The target was reductive dehalogenase subunit A from bacteria, possibly a single domain of it.

Target sequence: MTVTRFQDFPLADRDREWDGDSAEQRVRKWAGAEDEPNAAYRDAHVWYDGEKPENFTSYKLLFADVIGGELKAVPRAVMAAGNVMQGGRGGVDLPPGDIDRVKNHLARYYQKMGETAPWDR

Starting minibinder: DEGFDVRRASPAERDRALSRVAYALGEPFLSDAQEERILRRAAASGDPSLRGLRRAVEETLREDEARR

Structure prediction before any mutation:
Amino acid sequence: MTVTRFQDFPLADRDREWDGDSAEQRVRKWAGAEDEPNAAYRDAHVWYDGEKPENFTSYKLLFADVIGGELKAVPRAVMAAGNVMQGGRGGVDLPPGDIDRVKNHLARYYQKMGETAPWDR
Amino acid sequence: DEGFDVRRASPAERDRALSRVAYALGEPFLSDAQEERILRRAAASGDPSLRGLRRAVEETLREDEARR
């Protein structure tokens, strides 16, 4: 399985700053995954390589942070991931068969934010 | 990180280090081909430390950007 299941995490504040490096570190620690990825770590990403689930580099499109001890989807992270899917910052090299599923997963968070994903307009 | 050496690190340690460096550089979406090139470059360099791994990531990204 390469696209993670949509779990409808609560949204962080719309204006919360997104720092992927800091967010990944907090998610990794919160999940108990500092030595090895696990299901909680996986759930914070839109996509992962199911053939190599033990590798941290298998997990792509982190969109969540730990806020007040709770995992939350960060609106700016969702939008940054959306830009990547539109080719921003060089795009992402995902299997072609997973592209629509990744877009659909992100679109559900756009919808939760009261917005429409760029590819659905 | 002190003590890290890409030539002696286990596959798991190399993967962890690569992921952390990628996030630190704001480029966490490395392809499998890029990851392989980075690890090979770092192992062959005169500096196999975490600093050398970071440099290998930067060089690989620069090369791929120039090809566009």
């Amino acid at each position: 399985m390469t696209v993670t299941r949509f779990q409808d995490f609560p949204l962080a504040d719309r204006d919360r700053e997104w720092d992927g490096d800091s967010a990944e570190q907090r998610v990794r620690k919160w999940a108990g995954a500092e030595d090895e990825p696990n299901a909680a770590y996986r759930d914070a990403h839109v996509w992962y390589d199911g053939e190599k689930p033990e590798n941290f580099t298998s997990y792509k499109l982190l969109f969540a942070d730990v806020i007040g001890g709770e995992l939350k989807a960060v609106p700016r992270a969702v939008m940054a991931a959306g830009n990547v899917m539109q080719g921003g910052r060089g795009g992402v090299d995902l299997p072609p068969g997973d592209i629509d599923r990744v877009k659909n997963h992100l679109a559900r968070y756009y919808q939760k934010m009261g917005e429409t994903a760029p590819w659905d307009r | 990180d002190e003590g890290f050496d890409v030539r002696r690190a286990s596959p798991a340690e190399r993967d962890r280090a690569l992921s952390r460096v990628a996030y630190a550089l704001g480029e966490p979406f490395l392809s499998d081909a890029q990851e392989e090139r980075i690890l090979r470059r770092a192992a062959a360099s005169g500096d196999p430390s975490l600093r050398g791994l970071r440099r290998a990531v930067e060089e690989t990204l620069r090369e791929d950007e120039a090809r566009r």

Every structure and binding outcome described here was predicted by computation, and none was measured.

Introduced into the starting binder, D15E/E35R gave a predicted affinity that was severely compromised, and the candidate could not be placed reliably on the target. Asp15, in the binder's first helix, had lain against target Asn55 and Phe56 and hydrogen-bonded to Thr57 and the backbone of residues 56 and 57. Glu35, in the second helix, had formed a salt bridge with target Lys60. A longer acid may have overshot its partners, or arginine may have been repelled by the lysine. The starting design remained the parent, the best design so far and the basis for further swaps.

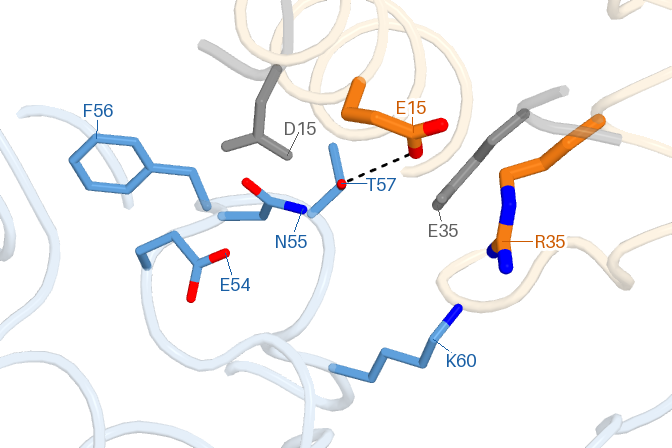
D15E/E35R near target Asn55, Phe56, Thr57 and Lys60, with old side chains in gray, new ones in orange and target residues in blue. Throughout, dashed lines are the polar contacts of just the one model drawn; the text follows the consensus of the predictions, so the two can differ.

With E27R/L61M, modelled binding came out stronger than for the parent. Glu27, in the loop after the binder's first helix, gave up a salt bridge with target Arg89, and Arg27 found no lasting partner. Binder position 61, in the third helix, stayed clear of the target as either residue, while binder Phe29 lost its contact with target Lys60. These losses did not explain the gain, but both swaps were carried forward.

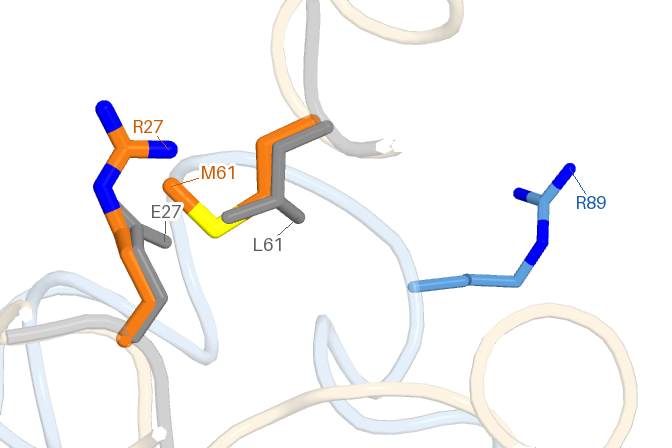
E27R/L61M, shown with target Arg89.

What R20T/E35K did, in the prediction, was reduce binding sharply, leaving no dependable arrangement of the complex. In the first helix, binder Arg20 had formed salt bridges with target Asp21 and Glu24, which a short, neutral threonine could not replace. Position 35 again brought a positive charge to where an acid had paired with target Lys60. Either swap could have been responsible, and neither was kept.

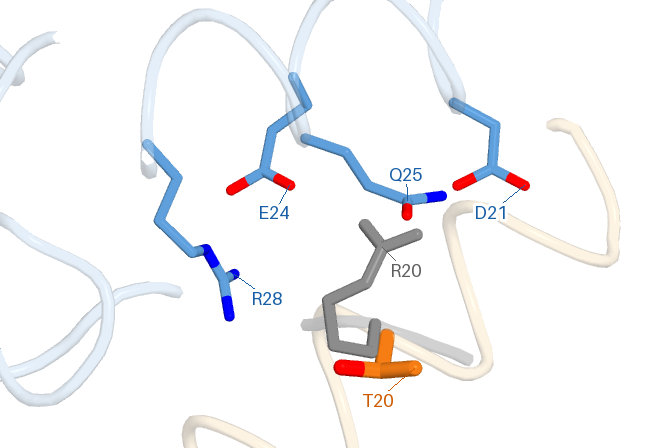
R20T laid onto the earlier design's pose, beside target Asp21, Glu24, Gln25 and Arg28.

The P28L/E35Q variant was predicted to leave the binder better able to bind the target. Pro28, in the binder's loop, had only grazed target Lys60. Leu28 nestled against target Trp18, Leu61, Ala80 and Ala81 and formed a backbone-to-backbone hydrogen bond with that leucine. Leucine suits such a nonpolar patch, and unlike proline it has a backbone NH to donate. Gln35 exchanged the Lys60 salt bridge for a hydrogen bond to target Thr57. In addition, binder Tyr23 gained a hydrogen bond to target His45, and Phe29 made contact with target Lys60 and Leu94. The two contributions could not be separated, and the candidate became the parent.

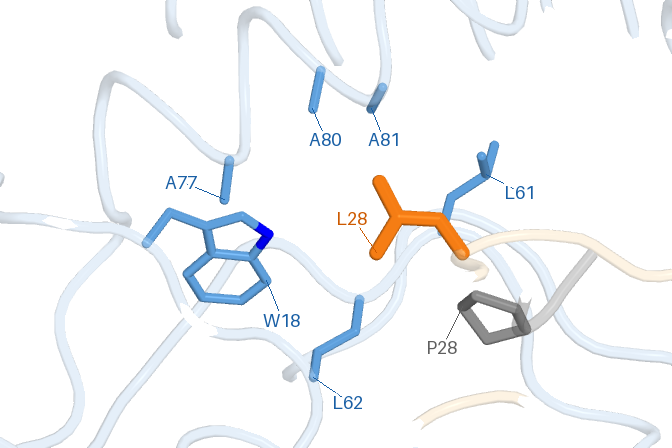
P28L among target Trp18, Leu61, Leu62, Ala77, Ala80 and Ala81.

Introduced into this parent, L30Q/E65K gave a computed affinity that was greatly diminished. The loop's Leu30 had hydrogen-bonded through its backbone to target Lys60, whereas Gln30 merely brushed Gly90 and Asp93. In the third helix, Lys65 lost the contact Glu65 had made with target Arg89, plausibly through charge repulsion. The binder shifted, and although Phe29 took over a backbone bond to Lys60, Leu28 lost its own to target Leu61. The pair was discarded.

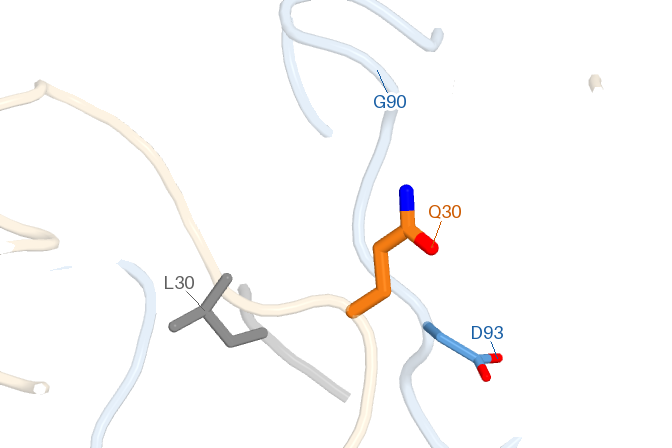
L30Q near target Gly90 and Asp93, with the old binder laid onto the new pose.

With L30W alone, predicted binding came out far weaker than for the parent, which was retained. Trp30 only skimmed target Lys60, and the backbone hydrogen bond disappeared. Binder Leu18 also parted from target Thr57, as it had in the Gln30 candidate, and Phe29 parted from target Val84. Since a side-chain change had cost a backbone bond, leucine probably helped to position the loop in a way that neither a polar nor a bulkier residue reproduced.

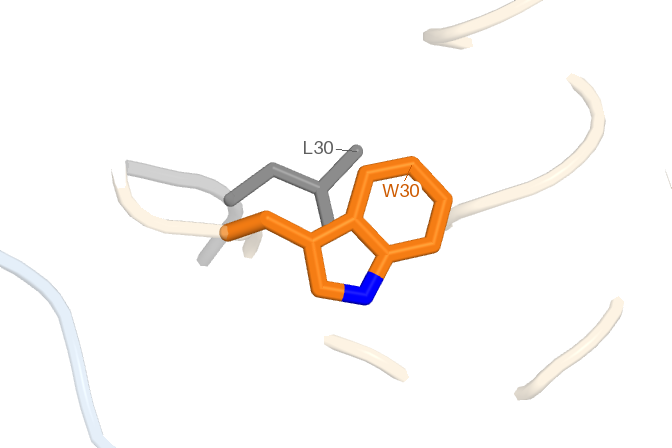
L30W, with no target residue near enough to be drawn.

What R27D/L28S did to modelled binding was weaken it greatly, and the swaps were dropped. Binder position 27 had no persistent target contact before or after. Ser28, small and polar, lost all of leucine's nonpolar contacts and its backbone bond, and neighbouring Phe29 let go of target Leu94. The contacts pointed to position 28, though a contribution from Asp27 could not be excluded.

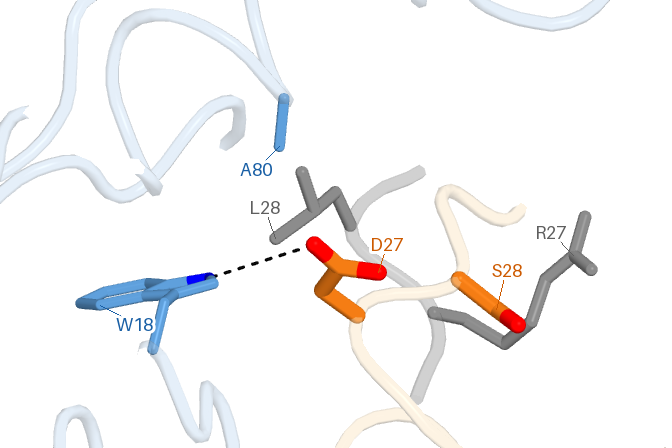
R27D/L28S with target Trp18 and Ala80, the old binder laid onto the new pose.

The F29H variant was expected to leave the binder much less able to bind the target. From the loop, Phe29 had spanned target Lys60, Leu61, Val84, Val92 and Leu94. His29 lost both leucines, and binder Leu28 drew away from target Ala80. A smaller, more polar ring apparently served this largely hydrophobic surface poorly. A new hydrogen bond from binder Arg68 to the backbone of target Gly90 did not compensate, so phenylalanine stayed.

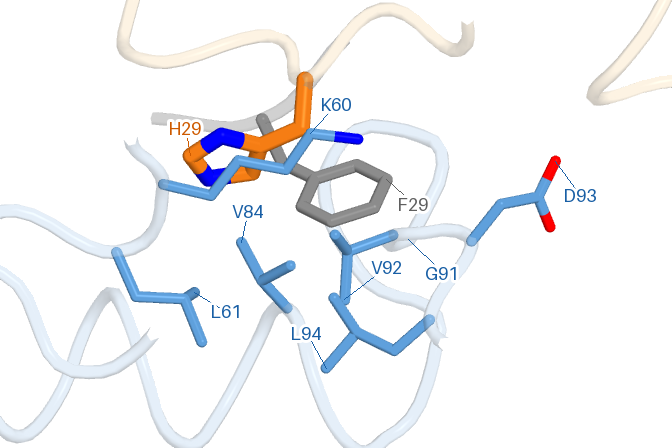
F29H amid target Lys60, Leu61, Val84, Val92 and Leu94.

Introduced on its own, L28V gave a predicted affinity that was badly compromised, and it was rejected. Val28 retained none of leucine's contacts with target Trp18, Leu61, Ala80 and Ala81, nor the backbone bond. Hydrophobicity alone was therefore insufficient. Valine is shorter and branches next to the backbone, so it probably lacked the reach and shape this patch required.

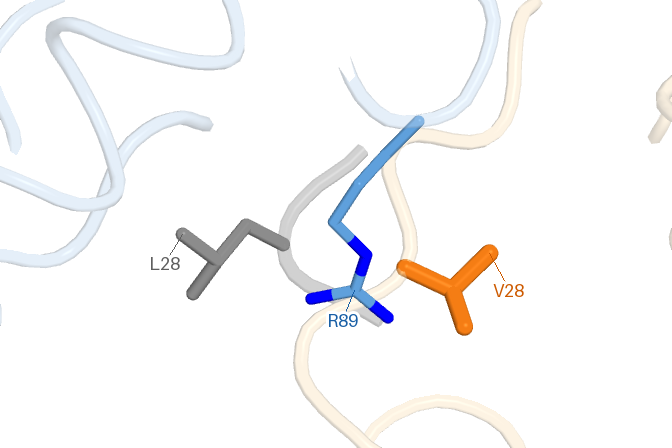
L28V with target Arg89, the old binder laid onto the new pose.

With S19E/A24V, computed binding came out far below the parent's, and no trustworthy placement emerged. Both binder positions lay in the first helix, where Ser19 had lightly touched target Arg28, Phe56 and Thr57, and Ala24 had grazed target Asp21. Larger side chains may have crowded this face of the helix, but the fault could not be assigned to either one. The parent stood.

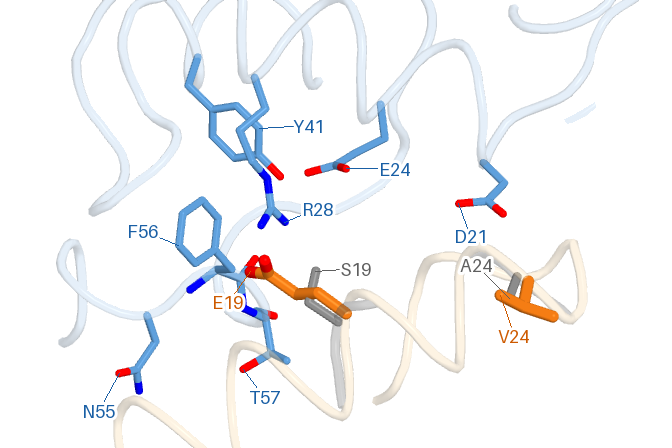
S19E/A24V laid onto the earlier design's pose, near target Asp21, Glu24, Arg28, Phe56 and Thr57.

What L28A/E65Y did, according to the model, was cut binding steeply. Like serine and valine, alanine at binder position 28 lost the nonpolar patch and the backbone bond, again suggesting too short a reach. Tyr65 gave up the contact with target Arg89, and binder Tyr23 lost its hydrogen bond to target His45. Binder Arg68 met target Gly90, but the candidate was not taken further.

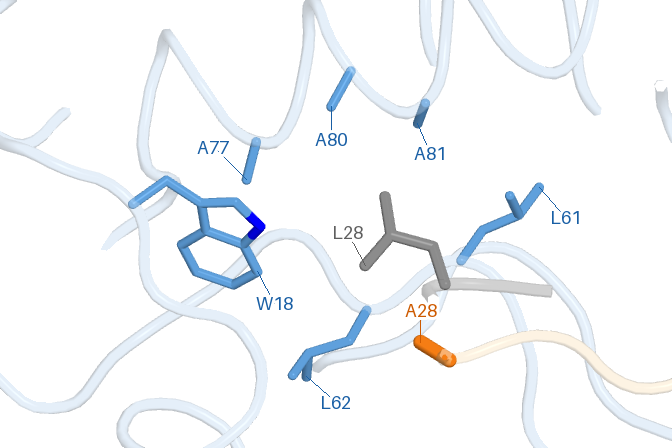
L28A facing target Trp18, Leu61, Leu62, Ala77, Ala80 and Ala81.

The R27L/F29R variant was predicted to leave the binder far less able to bind, with no well-defined position on the target, and it was set aside. Binder Arg27 had offered no regular contact to lose. Replacing Phe29, however, put a flexible, charged chain where a ring had covered target valines and leucines, close to the positive Lys60. That was the likelier cause, in keeping with the histidine result, although the swap was not tested alone.

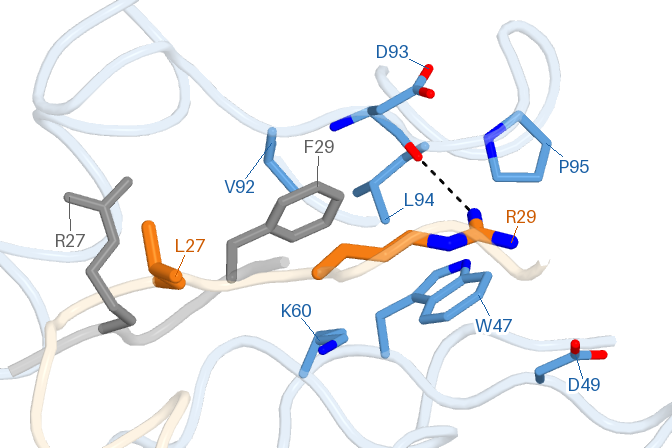
R27L/F29R near target Trp47, Asp49, Lys60, Val92, Asp93 and Leu94.

Introduced into the binder's third helix, T60V gave a modelled affinity that was improved. Neither threonine nor valine engaged the target. Elsewhere, binder Arg20 came to rest against target Arg28, and Tyr23 left target Asp21, changes that did not clearly explain the gain. Valine is similar in shape to threonine but lacks the hydroxyl, and it may have steadied the binder's own fold. This candidate became the parent.

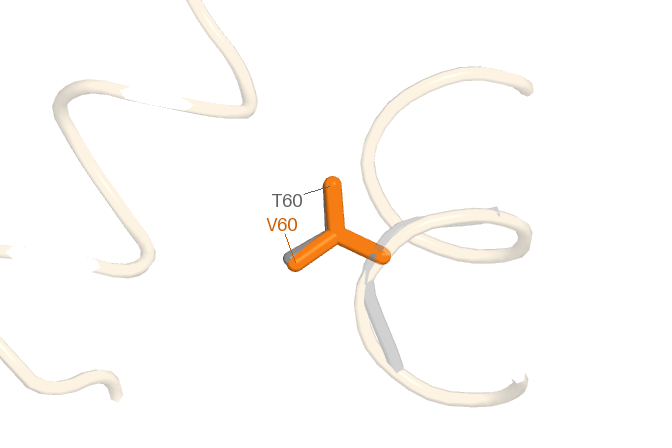
T60V, with no target residue close enough to show.

With G46A/P48G, predicted binding came out about equal to the parent's. Both positions lay in a later binder loop and stayed away from the target before and after the swaps. Neither was adopted.

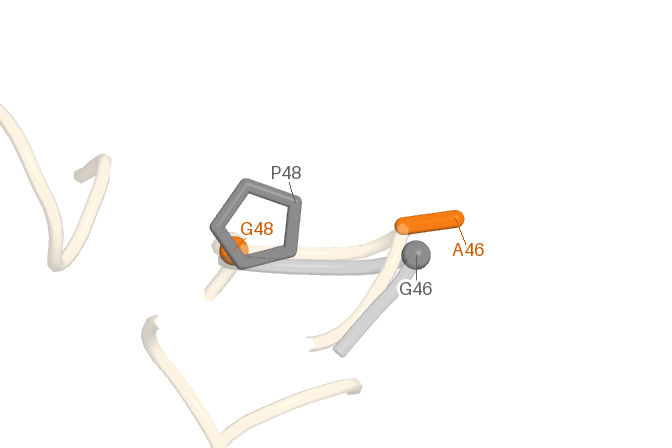
G46A/P48G, with no target residue within drawing range.

What P48G did by itself was leave computed binding roughly as it was, so the parent was kept. Gly48, like the proline, did not engage the target. Binder Glu65 lost its contact with target Arg89 at no evident cost, suggesting that this contact mattered little.

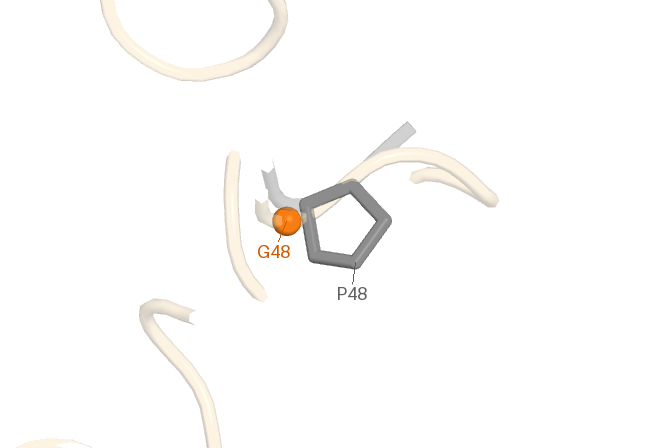
P48G, with no target residue nearby to draw.

The R16E variant was expected to leave the binder less able to bind the target. In the first helix, Arg16 had lain against target Phe56, whereas Glu16 formed a salt bridge with target Arg28. Binder Arg20 moved off Arg28 and paired with target Asp21 and Glu24, but Ser19 also lost Phe56, and Glu65 lost Arg89. The added salt bridges, which can be worth little when exposed to water, seemingly did not repay the lost packing around the phenylalanine. Arg16 was retained.

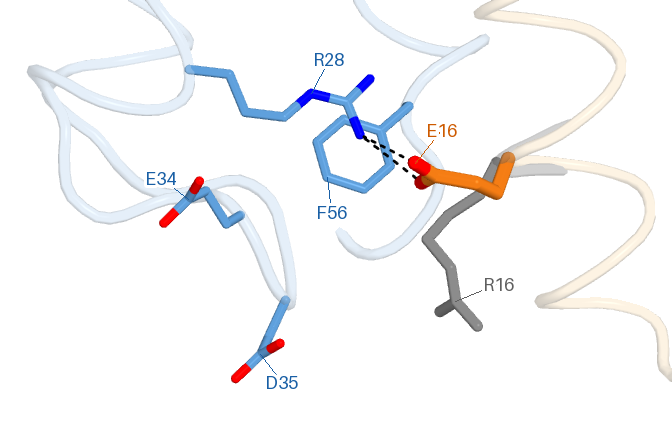
R16E near target Arg28, Glu34, Asp35 and Phe56.

Introduced together, A12K/D32E gave a predicted affinity that was severely reduced. Lys12, in the binder's first helix, just reached target Asp35, where alanine had made no lasting contact. In the second helix, Asp32 had hydrogen-bonded through its backbone to target Asp93, despite sitting near the like-charged Asp49. Glu32 lost that bond and formed a salt bridge with target Lys52. Binder Arg16 gained hydrogen bonds to the backbone of target Glu34 and Asp35, while Arg20 and Glu65 lost their contacts with target Arg28 and Arg89. The lost backbone bond may have mattered, but these mixed changes did not account for so large a fall, and the pair was rejected.

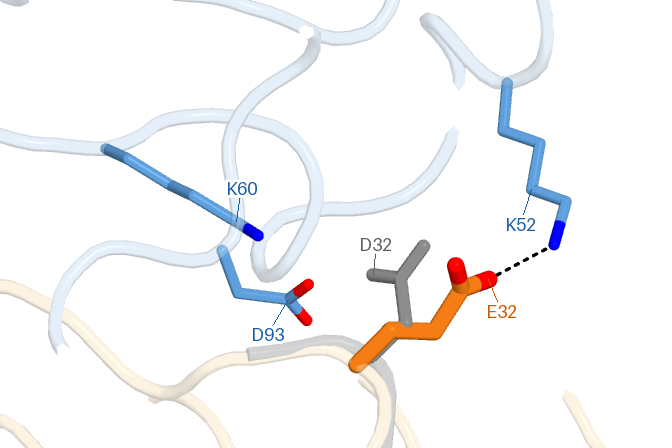
D32E with target Lys52, Lys60 and Asp93.

The best design overall was thus the T60V candidate, which carried E27R/P28L/E35Q/T60V/L61M. It was predicted to bind far better than the starting binder, through a confidently modelled interface.

Final sequence: DEGFDVRRASPAERDRALSRVAYALGRLFLSDAQQERILRRAAASGDPSLRGLRRAVEEVMREDEARR

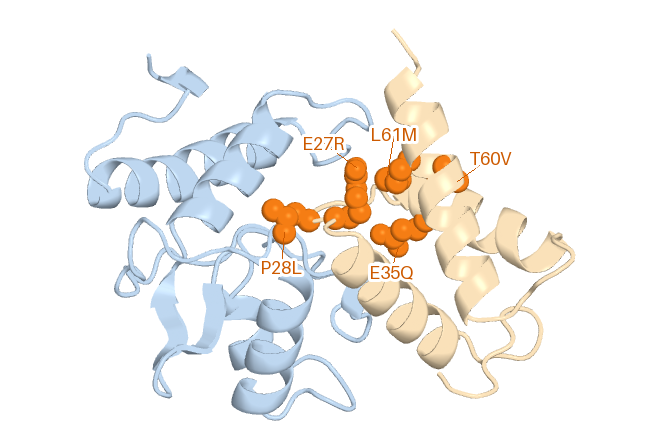
The whole final complex, with the target in pale blue, the binder in pale orange and the side chains that differ from the start as orange spheres.

For this target, the predictions favor a binder anchored by its loop at positions 28 to 30. They call for leucine at 28, reaching target Leu61, Ala80 and Ala81, and phenylalanine at 29, covering target Lys60, Leu61, Val84, Val92 and Leu94. Leucine is also preferred at 30, with the backbone of residues 28 and 30 bonded to target Leu61 and Lys60, respectively.

Around this anchor, the favored design holds target Phe56 and Thr57 with Asp15, Arg16, Leu18, Ser19 and a neutral, hydrogen-bonding Gln35. Its Tyr23 bonds to target His45, Arg20 lies against target Arg28, and the backbone of Asp32 bonds to target Asp93. Away from the interface, valine is favored over threonine at binder position 60, while the loop at 46 and 48 appears tolerant.

The predictions argue against shortening the side chain at 28, making 29 polar, putting tryptophan at 30, or trading packing on target Phe56 for salt bridges. On the weaker evidence of paired swaps, they also discourage a positive charge at 35, glutamine at 30, threonine at 20, and larger residues at 15, 19, 24 or 32.